# Side-chain swaps in a minibinder against a DUF2071 domain-containing protein

The starting design is a helical minibinder of 92 residues that lies across strands and loops of its target, a DUF2071 domain-containing protein from Candidatus Poseidoniales. Structures and binding effects alike are computed with a model, not measured.

Target sequence, possibly a single domain: MSRFKIEQWSEICPFFISFFSTIKGEVVQDENQISFSSHPDSVDTSIQLFRDGTFGATMPLHGIESKVAEVHFQTELHCITFTGEKIQYTYRIPPQLIPHGGI

Starting design: RSFEEEIEEVFEENLENYVEKKYSDFSEEKRKDVVELMRFEFENIKDNMENKEFFASFIAMFKKLLAVADSKSKESLEKILKKLEDFWKRNQ

The two are predicted to dock like this:
């Protein structure tokens, strides 16, 4: 299962960690939030998700903050889709952060 | 030519210049990857032009392009920003 309602927080956090486990950067988890940030020497990006469904993402040209009810991890596409009442936002991992692992 | 096509054209005309200036210490291959990521960003934001939270990000994106634009590019970017602000007014 790779699609979660925000109320499934205890299932989201392990999946978030697993999703970013091969991606260049750092995952930080606290009681009420989980986040990923790229290392400073690469393309600057971050994503943060709160237990209450508040999320933020920063990308080279834009940043977004909103509230979501559903999180869909698409590991094979290297993206996460966040869906709320007013928003559908897809966070795509910069290619520079994806190791050329099988190569 | 539609308003969406005009926005996309101006974005594409200014994207590589922005990347060359902001990511000047990346290799050419890395800068190419950044260009492709920014195209993806643009498509996501473009599809959400009616959403107030996304639209502010859309305007901010073009302001970033303008901040590093050469003199020839500034006029077209300023025109697009004005059109985006007018579009925003009509859709409030």
């Amino acid at each position: 299962m790779s699609r979660f309602k925000i109320e499934q927080w205890s299932e989201i956090c392990p999946f978030f960690i697993s999703f970013f486990s091969t991606i260049k950067g750092e995952v930080v988890q606290d009681e009420n939030q989980i986040s990923f940030s790229s290392h400073p020497d690469s393309v600057d990006t971050s994503i943060q998700l709160f237990r209450d469904g508040t999320f933020g993402a920063t990308m080279p040209l834009h940043g977004i903050e909103s509230k979501v009810a559903e999180v869909h991890f698409q590991t094979e596409l290297h993206c996460i889709t966040f869906t709320g009442e007013k928003i559908q936002y897809t966070y795509r991992i910069p290619p520079q952060l994806i190791p050329h692992g099988g190569i | 030519r539609s308003f969406e096509e005009e926005i996309e054209e101006v974005f594409e005309e200014n994207l590589e210049n922005y990347v060359e200036k902001k990511y000047s210490d990346f290799s050419e291959e890395k800068r190419k990857d950044v260009v492709e990521l920014m195209r993806f960003e643009f498509e996501n934001i473009k599809d959400n032009m009616e959403n107030k939270e996304f639209f502010a990000s859309f305007i901010a994106m073009f302001k970033k392009l303008l901040a590093v634009a050469d003199s020839k590019s500034k006029e077209s970017l300023e025109k697009i920003l004005k059109k985006l602000e007018d579009f925003w007014k009509r859709n409030q």

Binder residues F11, Y18, M38, M61 and K64 gather around L61 in a target loop, while the binder's E41 hydrogen-bonds to target L61 and H62. To one side, binder L37 and D33 reach target P94 and Q96, respectively. To the other, binder F54 rests on hydrophobic strand residues. Every swap is made in the binder and compared with the running best, initially this design.

## Trial 1: F11->I/L15->F/F26->Y/F54->E

F11 contacts target L61, which L15 only grazes. F26 meets target V43, and F54 covers target I64, I87 and Y89. On this prediction, the swaps would make binding far weaker. No reliable pose emerges. A carboxylate on the hydrophobic patch under position 54 is a plausible cause, although no swap is isolated.

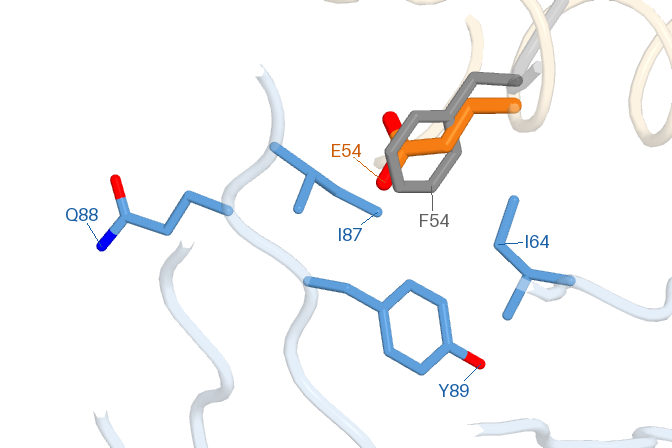
F54->E beside target I64, I87, Q88 and Y89, with the old side chain gray, the new one orange and target residues blue. Here and below, any dashes link polar atoms that lie close in one sampled model; only those that persist from model to model count as bonds in the text.

## Trial 2: L37->V/M38->R

In helix 2, L37 lies against target M59, P60 and P94, and M38 against target P60 and L61. Assessed in the model, this variant underperforms the running best. Its placement is uncertain. Valine may be too short for this nonpolar surface, or arginine's charge may be costly to bury.

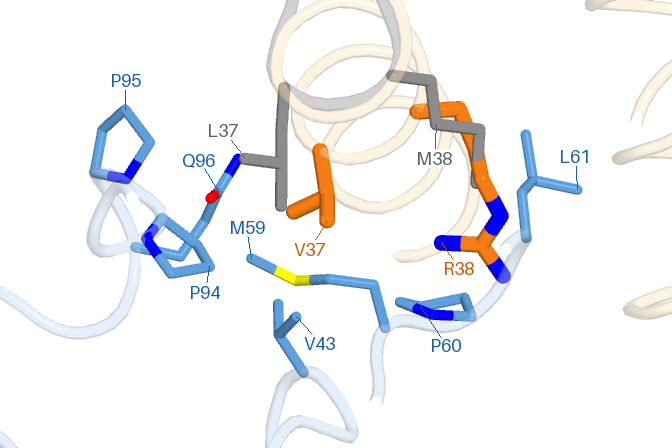
L37->V/M38->R with target V43, M59, P60, L61, P94, P95 and Q96.

## Trial 3: L65->F

L65, in helix 3, has no consistent target contact. In the L65->F variant, the binder's predicted hold is essentially unchanged. The ring brushes target L61 and binder S57 gains contact with target H62, apparently too little to matter. The starting design remains the running best.

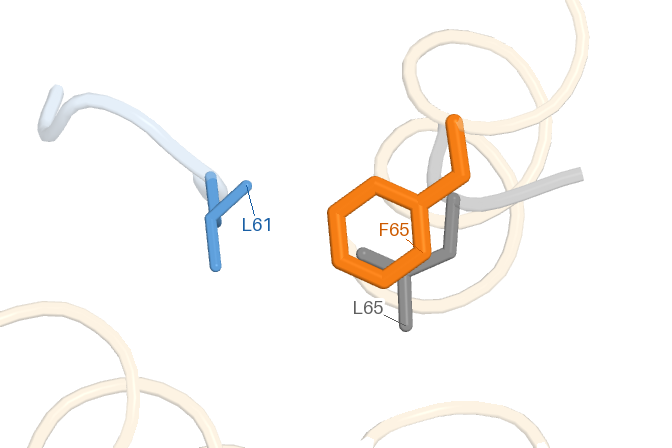
L65->F near target L61.

## Trial 4: E41->I/F54->W

E41, in helix 2, lies along target M59 through H62, hydrogen-bonding to the backbone of L61 and H62 and to the H62 side chain. F54, in helix 3, covers target I64, I87 and Y89. The computed verdict is greatly reduced binding. The model cannot place the variant reliably. Isoleucine cannot make glutamate's hydrogen bonds and tryptophan may be too bulky, so either could be responsible.

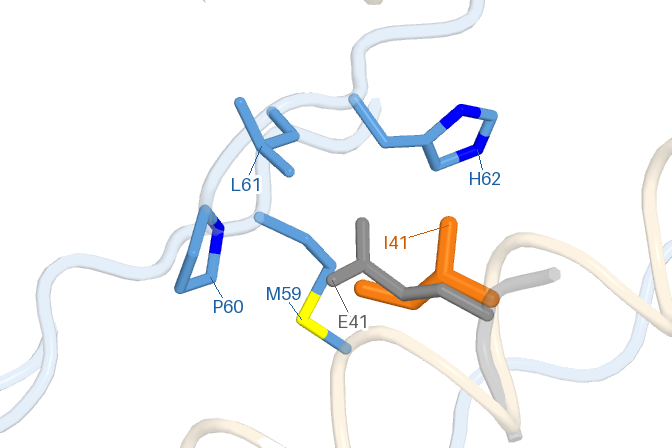
E41->I with target M59, P60, L61 and H62.

## Trial 5: F11->K/L15->V/E41->V/S57->D

F11 and, marginally, L15 touch target L61. E41 bonds to that same loop, and S57 to the backbone of target G63. These swaps are predicted to make binding far weaker. No dependable pose results. Possible causes include the loss of E41's hydrogen bonds and new charges near the target's nonpolar L61.

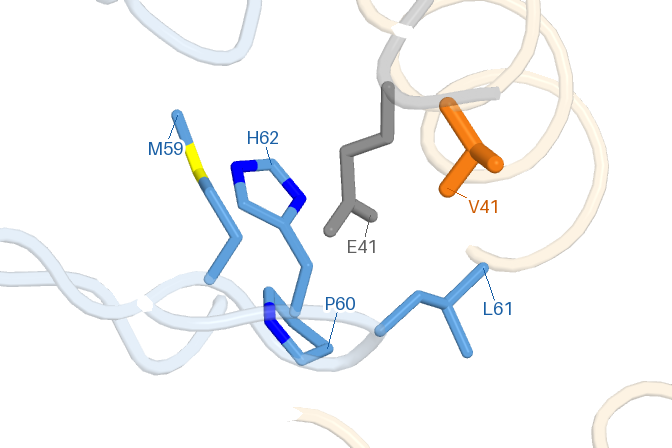
E41->V with target M59, P60, L61 and H62.

## Trial 6: D33->E

D33, in helix 2, rests against target Q96. As modelled, D33->E outperforms the running best and is carried forward. The longer glutamate keeps the charge but only skims Q96, so the contacts do not explain the gain.

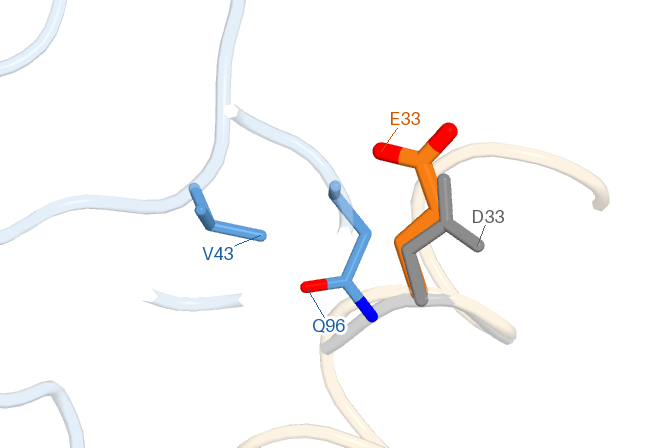
D33->E near target V43 and Q96.

## Trial 7: E33->R

This swap reverses the charge of E33, which lightly touches target Q96. In this variant, the binder's predicted hold is weaker. Arginine contacts target Q96 and I103, so touching more of the target is not enough. An acidic residue may suit this position better.

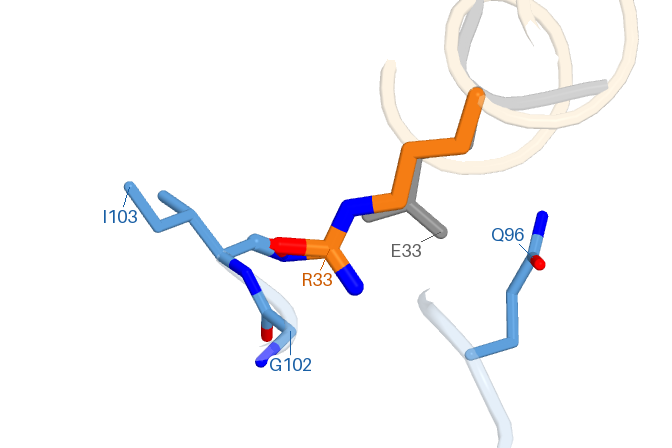
E33->R with target Q96, G102 and I103.

## Trial 8: K30->E/L37->F/N44->Q/N48->L

Along helix 2, K30 has no lasting contact, L37 meets target M59, P60 and P94, N44 bonds to the backbone of target T90, and N48 grazes target Q88. The model's verdict is improved binding, and all four swaps are kept.

F37 retains leucine's partners and adds target R92, I93 and P95. Q44 keeps the backbone bond while lying against target Y89 and T90. E30 and L48 only brush target Q96 and Q88, respectively. Elsewhere, binder Y23 gains target V43 and binder E41 loses target M59. Broader packing by F37 and Q44 is a likely contributor, but neither is tested alone.

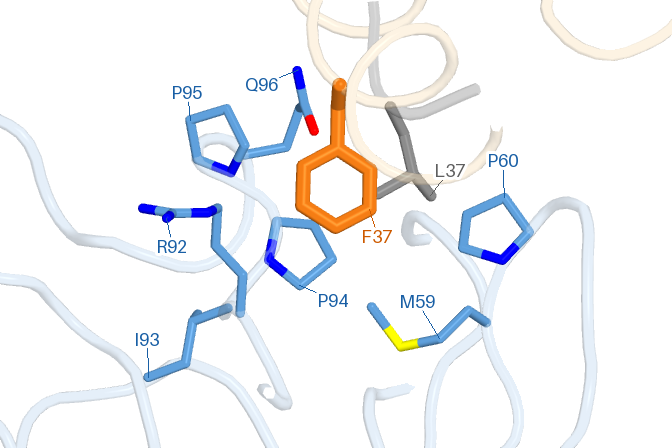
L37->F with target M59, P60 and R92 through Q96.

## Trial 9: F11->E/Y18->F/Y23->I/E33->A

F11 and Y18, in helix 1, contact target L61. Loop residue Y23 meets target V43, and E33 skims target Q96. On this prediction, binding would be far weaker. The pose is unresolved. A charge beside L61 may be the main cost, though the other swaps could contribute.

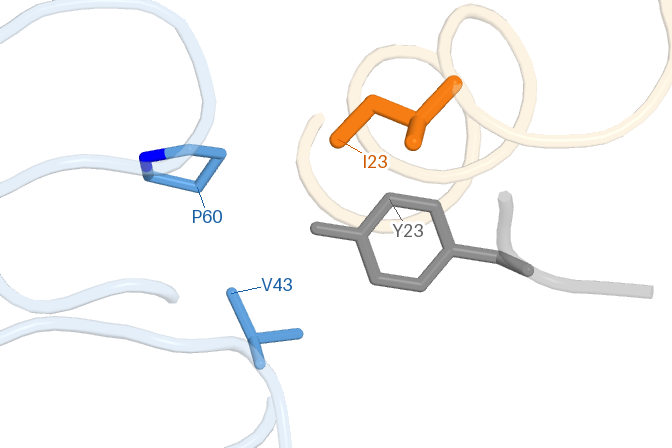
Y23->I near target V43 and P60.

## Trial 10: M38->F

In the running best, M38 contacts target L61. Assessed computationally, M38->F underperforms that design. F38 reaches target P60 and L61, but binder F37 and E41 lose P60, and binder K64 loses its packing against L61. Among these particular neighbors, the rigid ring seems to disturb more than it adds.

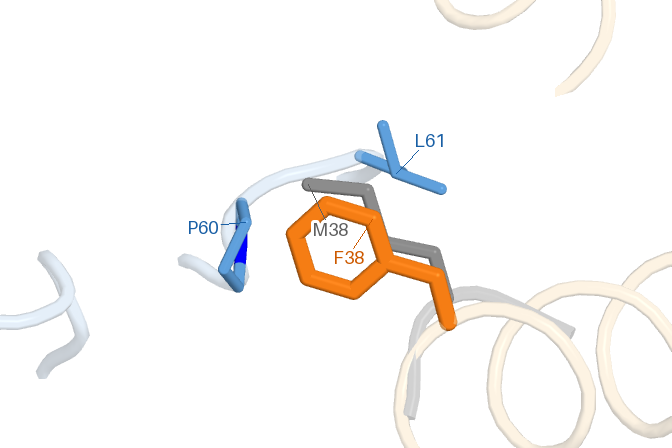
M38->F with target P60 and L61.

## Trial 11: V34->L/L81->I

V34, in helix 2, touches target Q96, while L81, in helix 4, has no regular target contact. The variant's modelled hold is stronger, and it becomes the running best. L34 spans target V43 and Q96, and binder M38 regains target P60. Leucine's longer reach probably helps. I81 still lacks a regular contact, although an indirect effect is possible.

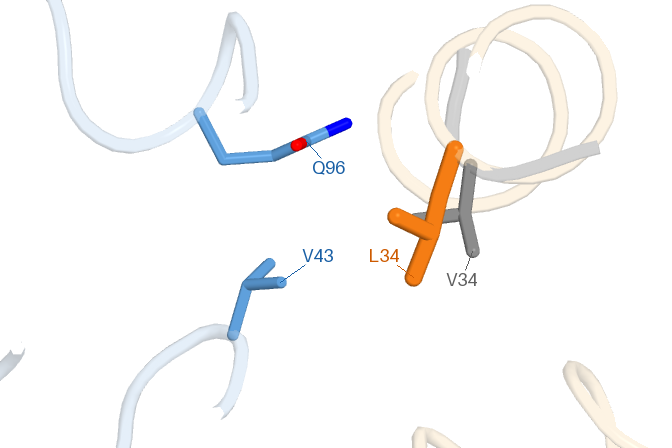
V34->L with target V43 and Q96.

## Trial 12: A60->Q

A60, in helix 3, makes no persistent contact with the target. The computed verdict is roughly unchanged binding. Glutamine finds no stable partner either, which probably explains the result, and the swap is not kept.

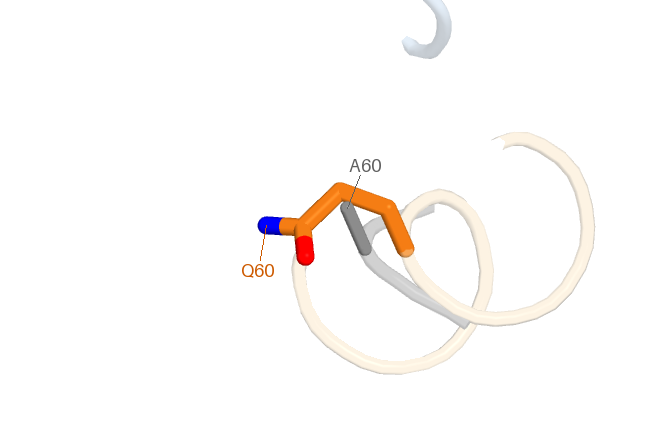
A60->Q, with no target residue close enough to draw.

## Trial 13: Y18->F/M38->F

Y18 contacts target L61 and hydrogen-bonds to the backbone of target P60, while M38 touches both residues. On this prediction, the pair would make binding stronger, and both swaps are carried forward.

F18 gives up the hydrogen bond but stays against L61, and F38 covers P60 and L61. Since M38->F alone fares worse in trial 10, its surroundings appear to matter. Removing the tyrosine hydroxyl may make room for the new ring. However, L34 and I81 are also now present, and F18 might help on its own.

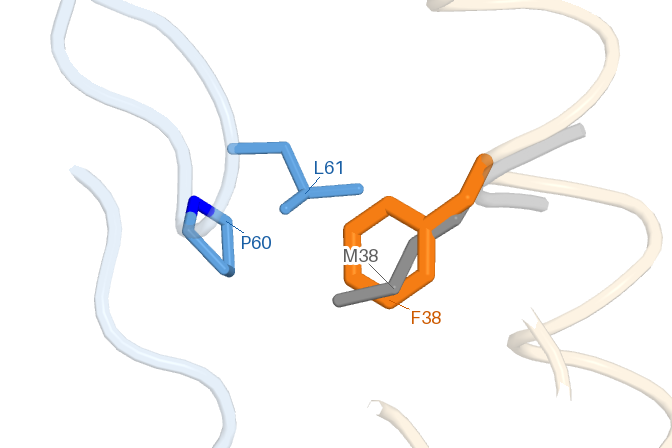
M38->F beside target P60 and L61.

## Trial 14: I45->L/A60->Q

I45, in helix 2, lies against target H62, and A60 has no regular partner. In the model, the variant performs like the running best and is not adopted. L45 keeps H62, while Q60 now touches that histidine and bonds to the backbone of target G63. Binder E41 regains target M59. The new hydrogen bond may merely replace one to water.

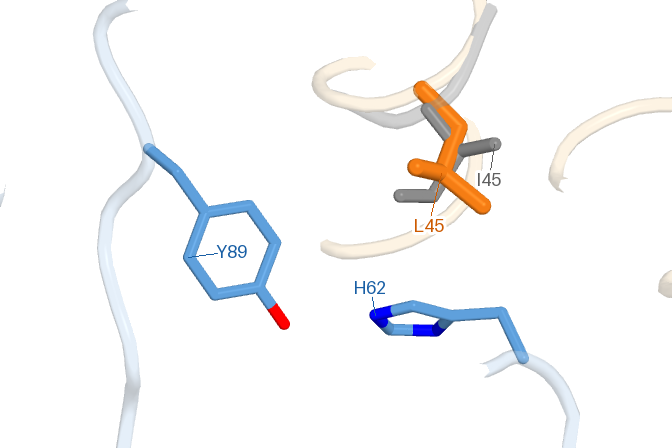
I45->L with target H62 and Y89.

## Trial 15: S57->A/A60->Q

S57, in helix 3, bonds to the backbone of target G63, while A60 lacks a lasting contact. With both swapped, the predicted hold is about the same, so the running best stands. A57 only grazes target H62 and G63, whereas Q60 contacts H62 and bonds to the G63 backbone. Binder E41 again reaches target M59. Glutamine may be standing in for serine.

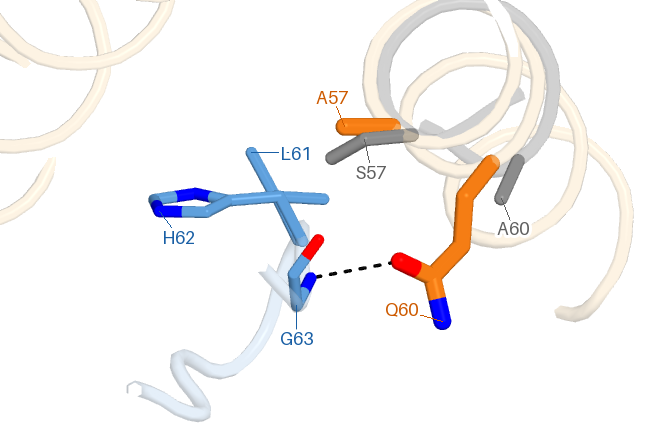
S57->A/A60->Q with target L61, H62 and G63.

## Trial 16: L48->M/S57->A

L48 by now rests on target I87, and S57 bonds to target G63. The model's verdict is essentially unchanged binding, and neither swap is kept. M48 retains I87, A57 skims target L61 through I64, and binder F54 trades target S66 for Y89. The serine's hydrogen bond thus looks dispensable even without Q60, unless methionine offsets its loss.

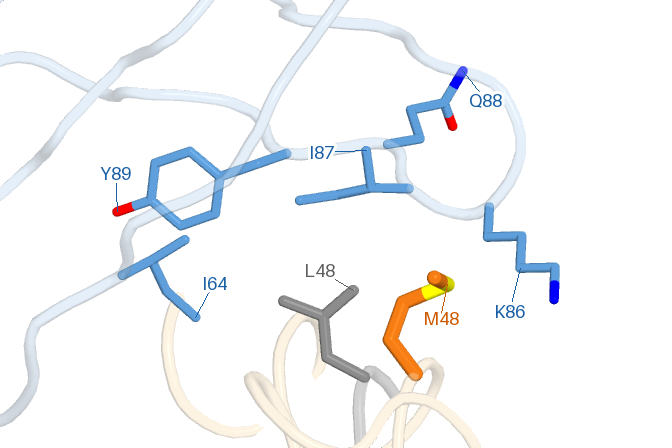
L48->M with target I64, K86, I87, Q88 and Y89.

## The final design and what the target favors

The overall best is the design from trial 13, predicted to bind far better than the start, with a confidently modelled interface. It carries Y18->F/K30->E/D33->E/V34->L/L37->F/M38->F/N44->Q/N48->L/L81->I.

Final design: RSFEEEIEEVFEENLENFVEKKYSDFSEEERKELVEFFRFEFEQIKDLMENKEFFASFIAMFKKLLAVADSKSKESLEKIIKKLEDFWKRNQ

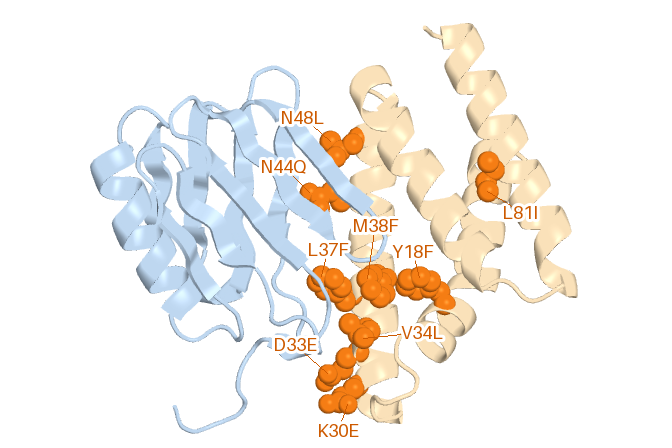
The final complex, with the target pale blue, the binder pale orange and side chains that differ from the start as orange spheres.

The predictions favor a nonpolar enclosure for target L61, formed by binder F11, F18, F38 and M61, with K64 bonding to the adjacent target backbone. They also favor designs with an aromatic ring at binder position 37 against target M59 and R92 through P95, and leucine at 34 joining binder Y23 and F26 around target V43. Along the strands, the preferred design places glutamine at 44 against target Y89 and T90, and hydrophobic residues at 48 and 54 over target I87. Most of these preferences come from combined swaps, and only glutamate at 33 is isolated as a gain.

Glutamate at 41, beside target H62, appears worth keeping. Both variants with a nonpolar residue there fare far worse, although they carry other swaps and the final model no longer shows E41's original hydrogen bonds. Binder positions 45, 48, 57, 60 and 65 tolerate some change without predicted benefit. The predictions argue against arginine at 33, against adding a ring at 38 without regard to its neighbors and, less directly, against charges at the hydrophobic binder positions 11, 38 and 54.